Client: The target is spermidine N(1)-acetyltransferase from Bacteroidota.

Target sequence: MNLPPYNKFPEIDSETIILREIKDDDIKDVVEISFYDAMPASTVENAKEMQNRINQDYQNGTSIHWGIANKQTNQIMGTLGYYRGFDNGIGELGCVLKPEFYGKGFMTTAMKLAAEFGLNHMGLTKVIAITDKNNNSAIKLFNRVGFVKTADLEENEIEYQFVNKF

Starting binder: MTPEEQAAWDRFLAFLEEKEAKLQARYGPSPASRTPRNRRYFEHGISRAAFEMYKAFNPAEQELALGFQRRFREARGIPATGERGRDMNQ

In silico complex, binder last:
Amino acid sequence: MNLPPYNKFPEIDSETIILREIKDDDIKDVVEISFYDAMPASTVENAKEMQNRINQDYQNGTSIHWGIANKQTNQIMGTLGYYRGFDNGIGELGCVLKPEFYGKGFMTTAMKLAAEFGLNHMGLTKVIAITDKNNNSAIKLFNRVGFVKTADLEENEIEYQFVNKF
Amino acid sequence: MTPEEQAAWDRFLAFLEEKEAKLQARYGPSPASRTPRNRRYFEHGISRAAFEMYKAFNPAEQELALGFQRRFREARGIPATGERGRDMNQ
């Protein structure tokens, strides 16, 4: 496998978005969507500390997180990444958009790019995502991207696995 | 801790211990008894339980919740992970 860290942070372009490194100047714009250990940030200082820990996980080879930037404005609209290590070649994607960017296909594009990067560049054997059974938006997103349901978990959660289409 | 902080911790701990017991019954009682897949599911379940308590807390209690989860995980040797929330897009 070809796991983080890389010599250069991998930017991934599409027609509408850029998946790029989250920079210090971005932190003020991602506070509302910043989490570490499933706990949200409540201040810019919390979000900065969380990003520092995420950057350390990247340097340790256990995660990679992208900012989802609008290609025209470079504005961060959301984030996504692999955040639970890569044991047995399994990568788990987590993702979030700011509410003002919902419903425009940005996350569908971002998840396809990241899942394909995981399988084709990183050499992962599986790419998975987990959501609550009542999160209809996430389930529809996973179906649009090309995930299929593979397990029911505790607490009404479900696991999806990305099906490589090459 | 103040009496208010102690009460918040007691509620956090009681909820997480209840969920932990359920997760142990499902995925194994100890890290050594779990497959890598079941270890991932167990740890995921702990994260979700902590977030459920966070959502139930008032704003003052929410400021304490990160410390509460760290304390719980350290006592049990459960690793912390970064997470960009997926439930925020409900």

Consultant: All structures and binding effects discussed here are computed predictions rather than experimental measurements.

Client: What does R26P do in the binder's first helix?

Consultant: Predicted binding is much weaker. R26 lies against target E154 and forms a salt bridge with it, while the proline variant has no reliable placement on the target. Proline lacks a backbone amide hydrogen, so it may disturb the helix as well as remove the charge.

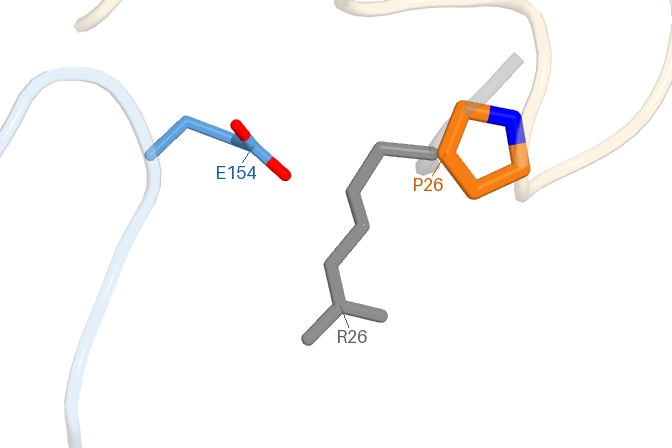
R26P overlaid on the earlier pose near target E154, with the old side chain gray, the new one orange and target residues blue. Only one of the repeated predictions is pictured each time, with dashes for its possible hydrogen bonds; a bond that most other predictions lack is treated as absent in the text.

Client: What about G82L in the binder's loop?

Consultant: It comes out far behind the start in the prediction. G82 only grazes target Y36, D37, D57 and Y83, and with leucine the binding mode becomes uncertain. The position probably needs glycine's small size or backbone freedom.

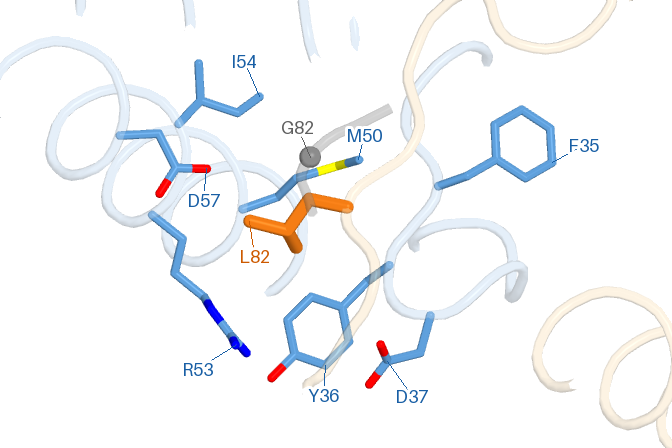
G82L near target Y36, D37 and D57.

Client: And R84P, in the same loop?

Consultant: Predicted affinity increases greatly, making this the running best. Binder R84 rests against target H65 and T79, whereas proline meets target Y83 and G94. Its ring may hold the loop in a shape that suits this surface. Binder R40 also gains contact with target I128 and I130.

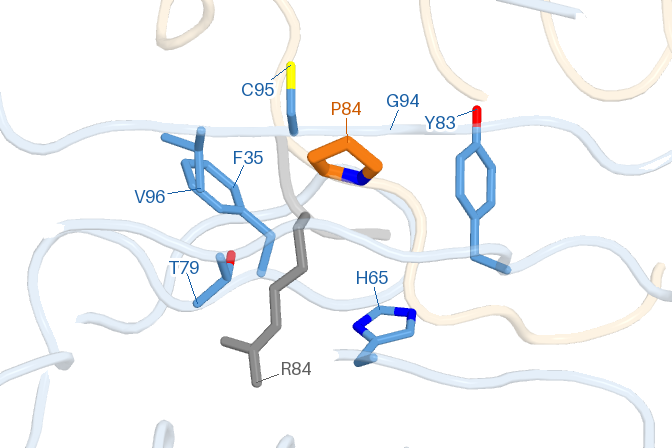
Binder R84P among target H65, T79, Y83 and G94.

Client: What happens on adding L66P in the third helix?

Consultant: Predicted binding is stronger, so P66 joins P84 in the running best. Leucine touches target M39 and M50, while proline keeps only M39. Binder R48 also loses a hydrogen bond to the backbone of target E155. These contacts don't explain the gain.

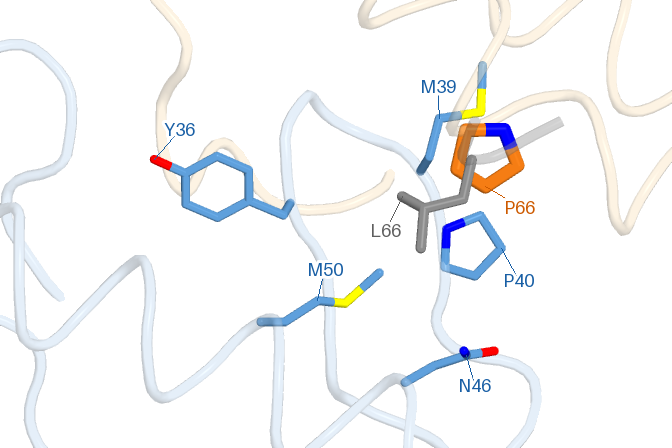
L66P beside target M39 and M50.

Client: How do H44S and M53K in the second helix fare together with N89R in the loop?

Consultant: Predicted affinity decreases sharply. In the running best, H44 hydrogen-bonds to target R84 and E92, N89 hydrogen-bonds to target C95 and N135, and M53 has no consistent partner. The variant has no dependable pose. Losing those polar contacts may matter, but no single substitution can be blamed.

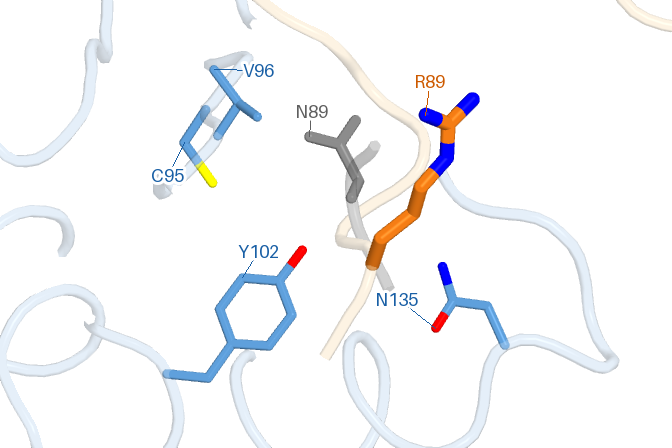
N89R near target C95 and N135.

Client: What about combining R40D in the second helix, R70Y in the third and N89V in the loop?

Consultant: This variant comes out ahead in the prediction, and all three substitutions enter the running best. Binder R40 pairs with target E92 but sits near the positive target R84. Aspartate reverses that arrangement, pairing with R84 while sitting near the negative E92. Binder R70 faces a like charge in target R53, whereas tyrosine lies against both R53 and target E49. V89 trades asparagine's hydrogen bonds for nonpolar contact with target C95 and A138. Any of these could contribute.

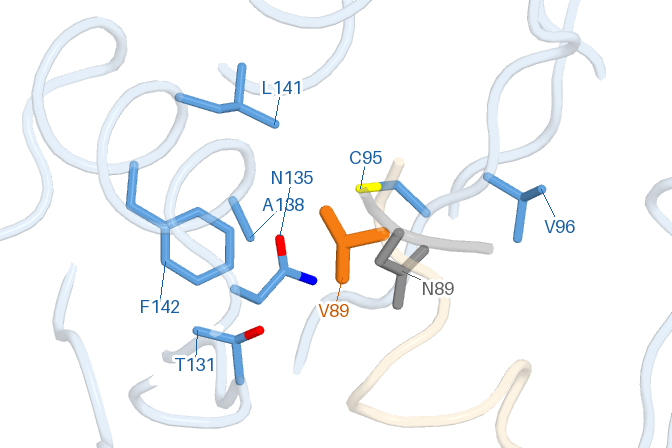
N89V near target C95, N135 and A138.

Client: What if Y70R alone restores that arginine?

Consultant: Predicted binding is weaker, so Y70 stays. Arginine gives up the contacts with target E49 and R53 and only brushes target D37. The binder shifts, and its D40 loses the salt bridge to target R84. This supports a contribution from tyrosine itself, probably because it covers that patch without bringing a positive charge near target R53.

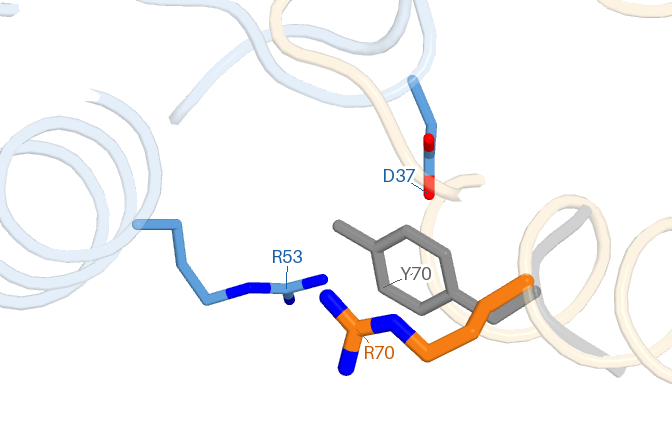
Y70R near target D37 and R53, with the old binder overlaid on the new pose.

Client: How does M88F do in the loop?

Consultant: It falls far behind the running best in the prediction. Methionine touches target F35, while phenylalanine lies against target G94, C95, A138 and F142. Elsewhere, binder R48 loses contact with target E155, and binder Y70 with target E49. Accommodating the rigid ring may compromise the wider fit.

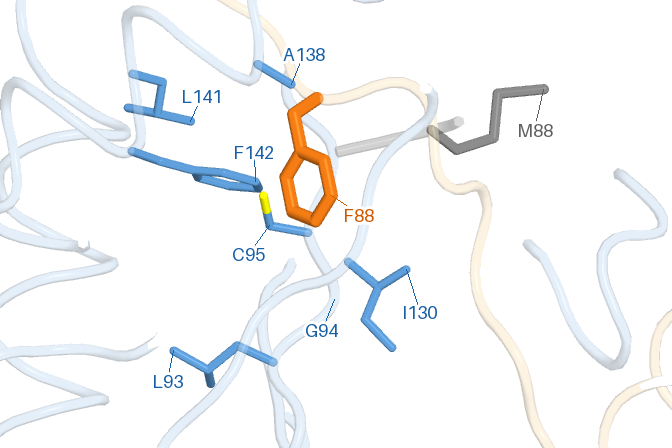
M88F near target G94, C95, A138 and F142, with the old binder overlaid on the new pose.

Client: And the loop substitution E83F?

Consultant: There is a large decrease in predicted affinity. E83 makes backbone-to-backbone hydrogen bonds with target D37 and A38 and rests against target Y83. With phenylalanine, no convincing pose emerges. It could in principle make the same backbone bonds, so its bulk or lack of charge may be what unsettles the loop.

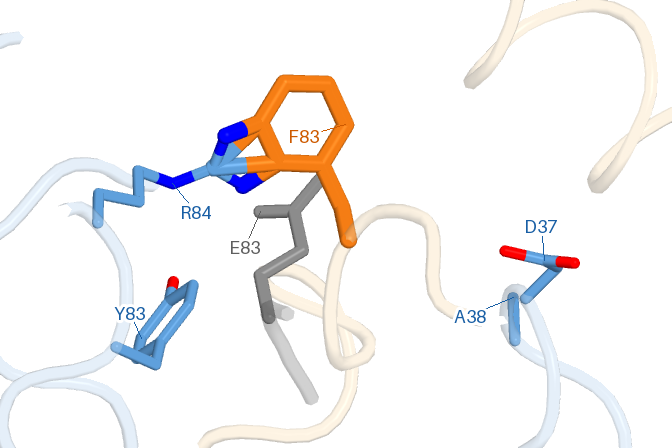
E83F beside target D37, A38, Y83 and R84.

Client: What comes of R26Y in the first helix with A80W and E83W in the loop?

Consultant: Predicted binding is far weaker, and the binder's placement is uncertain. The substitutions affect R26's salt bridges to target E154 and E155, A80's contact with target Y36, and E83's hold on target D37 and A38. Another aromatic at binder position 83 echoes E83F, though the three effects can't be separated.

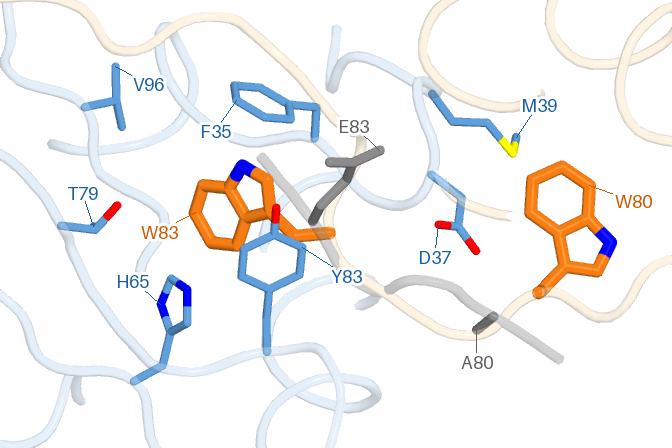
E83W and A80W near target F35, D37, M39 and Y83.

Client: What does R26L do by itself?

Consultant: Predicted affinity is essentially unchanged, and the running best keeps R26. Leucine loses the salt bridges to target E154 and E155 and finds no lasting contact in their place. Those bridges therefore look dispensable, which suggests that R26P suffers mainly from proline's effect on the backbone.

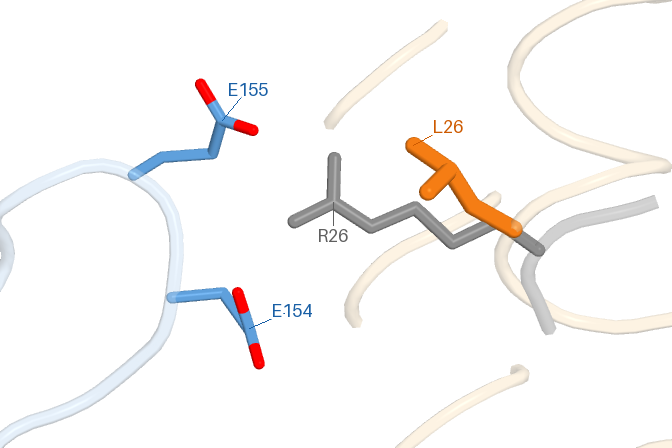
R26L beside target E154 and E155.

Client: How about M88R in the loop?

Consultant: It comes out about level in the prediction, so M88 stays. In place of methionine's contact with target F35, arginine forms salt bridges with target E92 and E157, touches target I130 and makes a backbone hydrogen bond with target C95. Losses elsewhere may offset this, including the backbone bond between binder E83 and target D37.

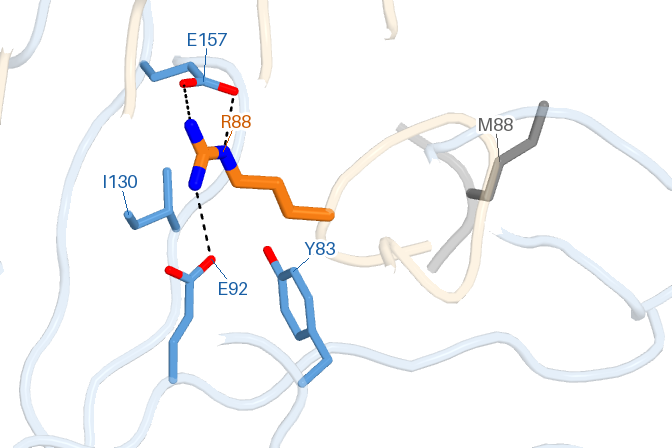
M88R near target E92, I130 and E157, with the old binder overlaid on the new pose.

Client: What is the effect of Y27K in the first helix?

Consultant: Predicted affinity decreases steeply. Y27 both lies against target E154 and hydrogen-bonds to it, while the lysine variant has no well-defined binding mode. A positive charge might seem a natural partner for glutamate, but the ring's shape and hydroxyl apparently matter more.

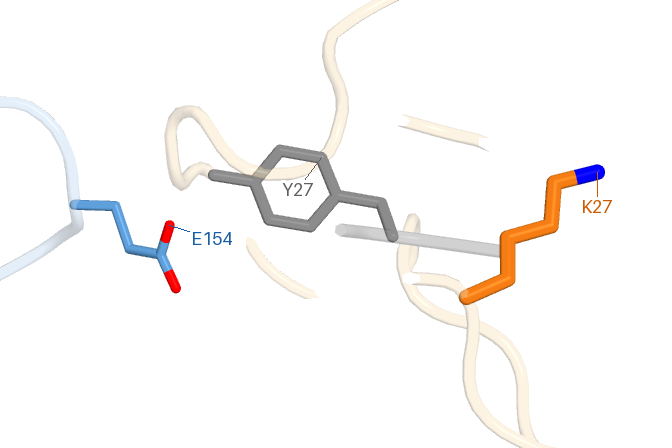
Y27K overlaid on the earlier pose beside target E154.

Client: And G82A in the loop?

Consultant: Predicted binding is much weaker. In the running best, the backbone of G82 hydrogen-bonds to target D37. Alanine touches target Y36 instead, and binder D40 and Y41 lose their polar links to target R84 and E154, respectively. Together with G82L, this suggests that even a methyl group alters how the loop sits.

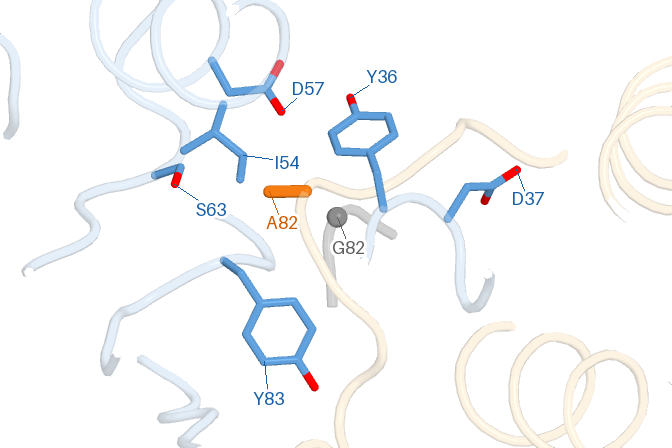
G82A near target Y36 and D37.

Client: How does R48Y fare in the second helix?

Consultant: The prediction puts it far behind, with no trustworthy pose. R48 lies along target E155 and forms a salt bridge with target E157. Tyrosine cannot supply that charge, which probably matters beside this acidic stretch.

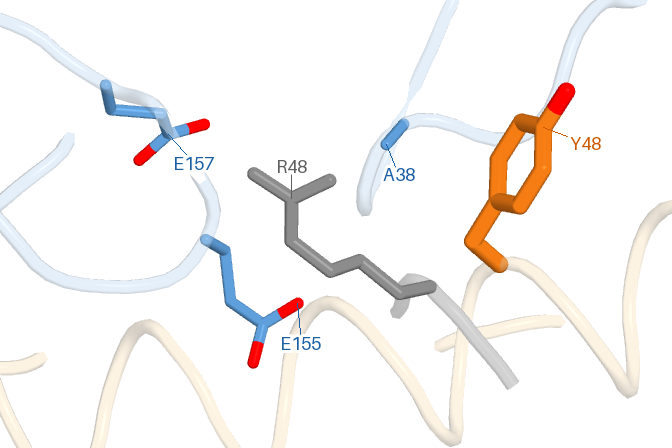
R48Y overlaid on the earlier pose near target A38, E155 and E157.

Client: What about M88Y in the loop?

Consultant: Predicted affinity decreases greatly. Tyrosine loses methionine's contact with target F35 and gains no stable partner, while binder E43 loses its salt bridge to target R84. Since both aromatics fare poorly and arginine is tolerated, this position seems to prefer a flexible, unbranched side chain.

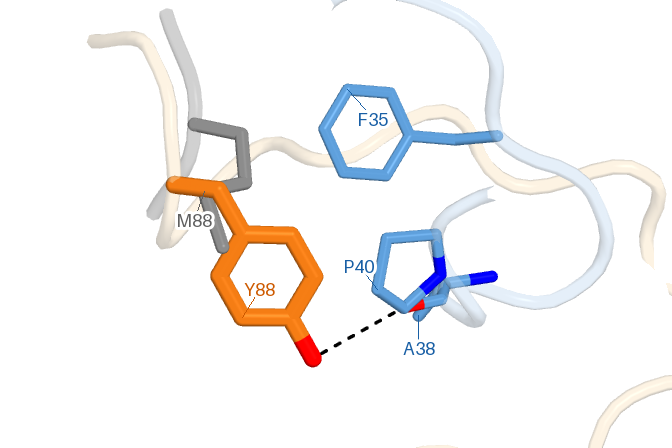
M88Y near target F35, A38 and P40.

Client: Which design is best overall?

Consultant: The one carrying R40D, L66P, R70Y, R84P and N89V. Its predicted binding is much stronger than the start's, and its interface is modelled with confidence.

Final binder: MTPEEQAAWDRFLAFLEEKEAKLQARYGPSPASRTPRNRDYFEHGISRAAFEMYKAFNPAEQELAPGFQYRFREARGIPATGEPGRDMVQ

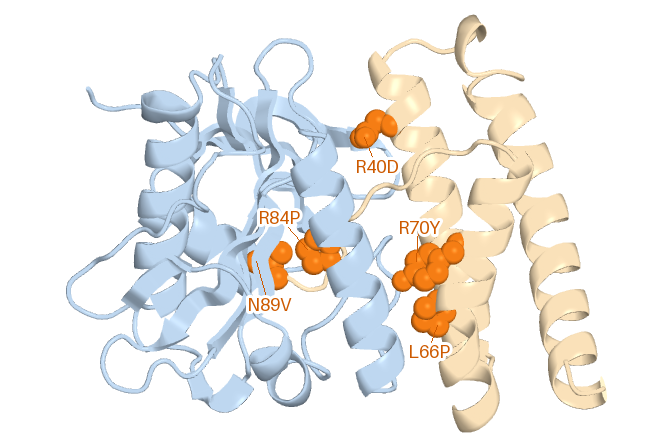
The final complex, with the target pale blue, the binder pale orange and side chains that differ from the start as orange spheres.

Client: So what does this target want from a binder?

Consultant: The predictions favor a loop that fits closely against target D37 and A38, held by backbone hydrogen bonds from binder T81, G82 and E83. They favor glycine at 82, glutamate at 83 and especially proline at 84, against target Y83 and G94. Binder position 88 suits a flexible chain such as methionine or arginine.

On the helices, they favor Y27 against target E154, a positive R48 beside target E157, and a neutral aromatic Y70 over target E49 and R53. Proline is preferred to leucine at binder position 66, near target M39. Binder D40, paired with target R84, and V89, against target C95 and A138, belong to the best design, but their individual value is unresolved.

The predictions argue against enlarging binder G82, placing aromatics at 48, 83 or 88, putting lysine at 27 or arginine at 70, and introducing proline at 26, even though the charge there appears expendable.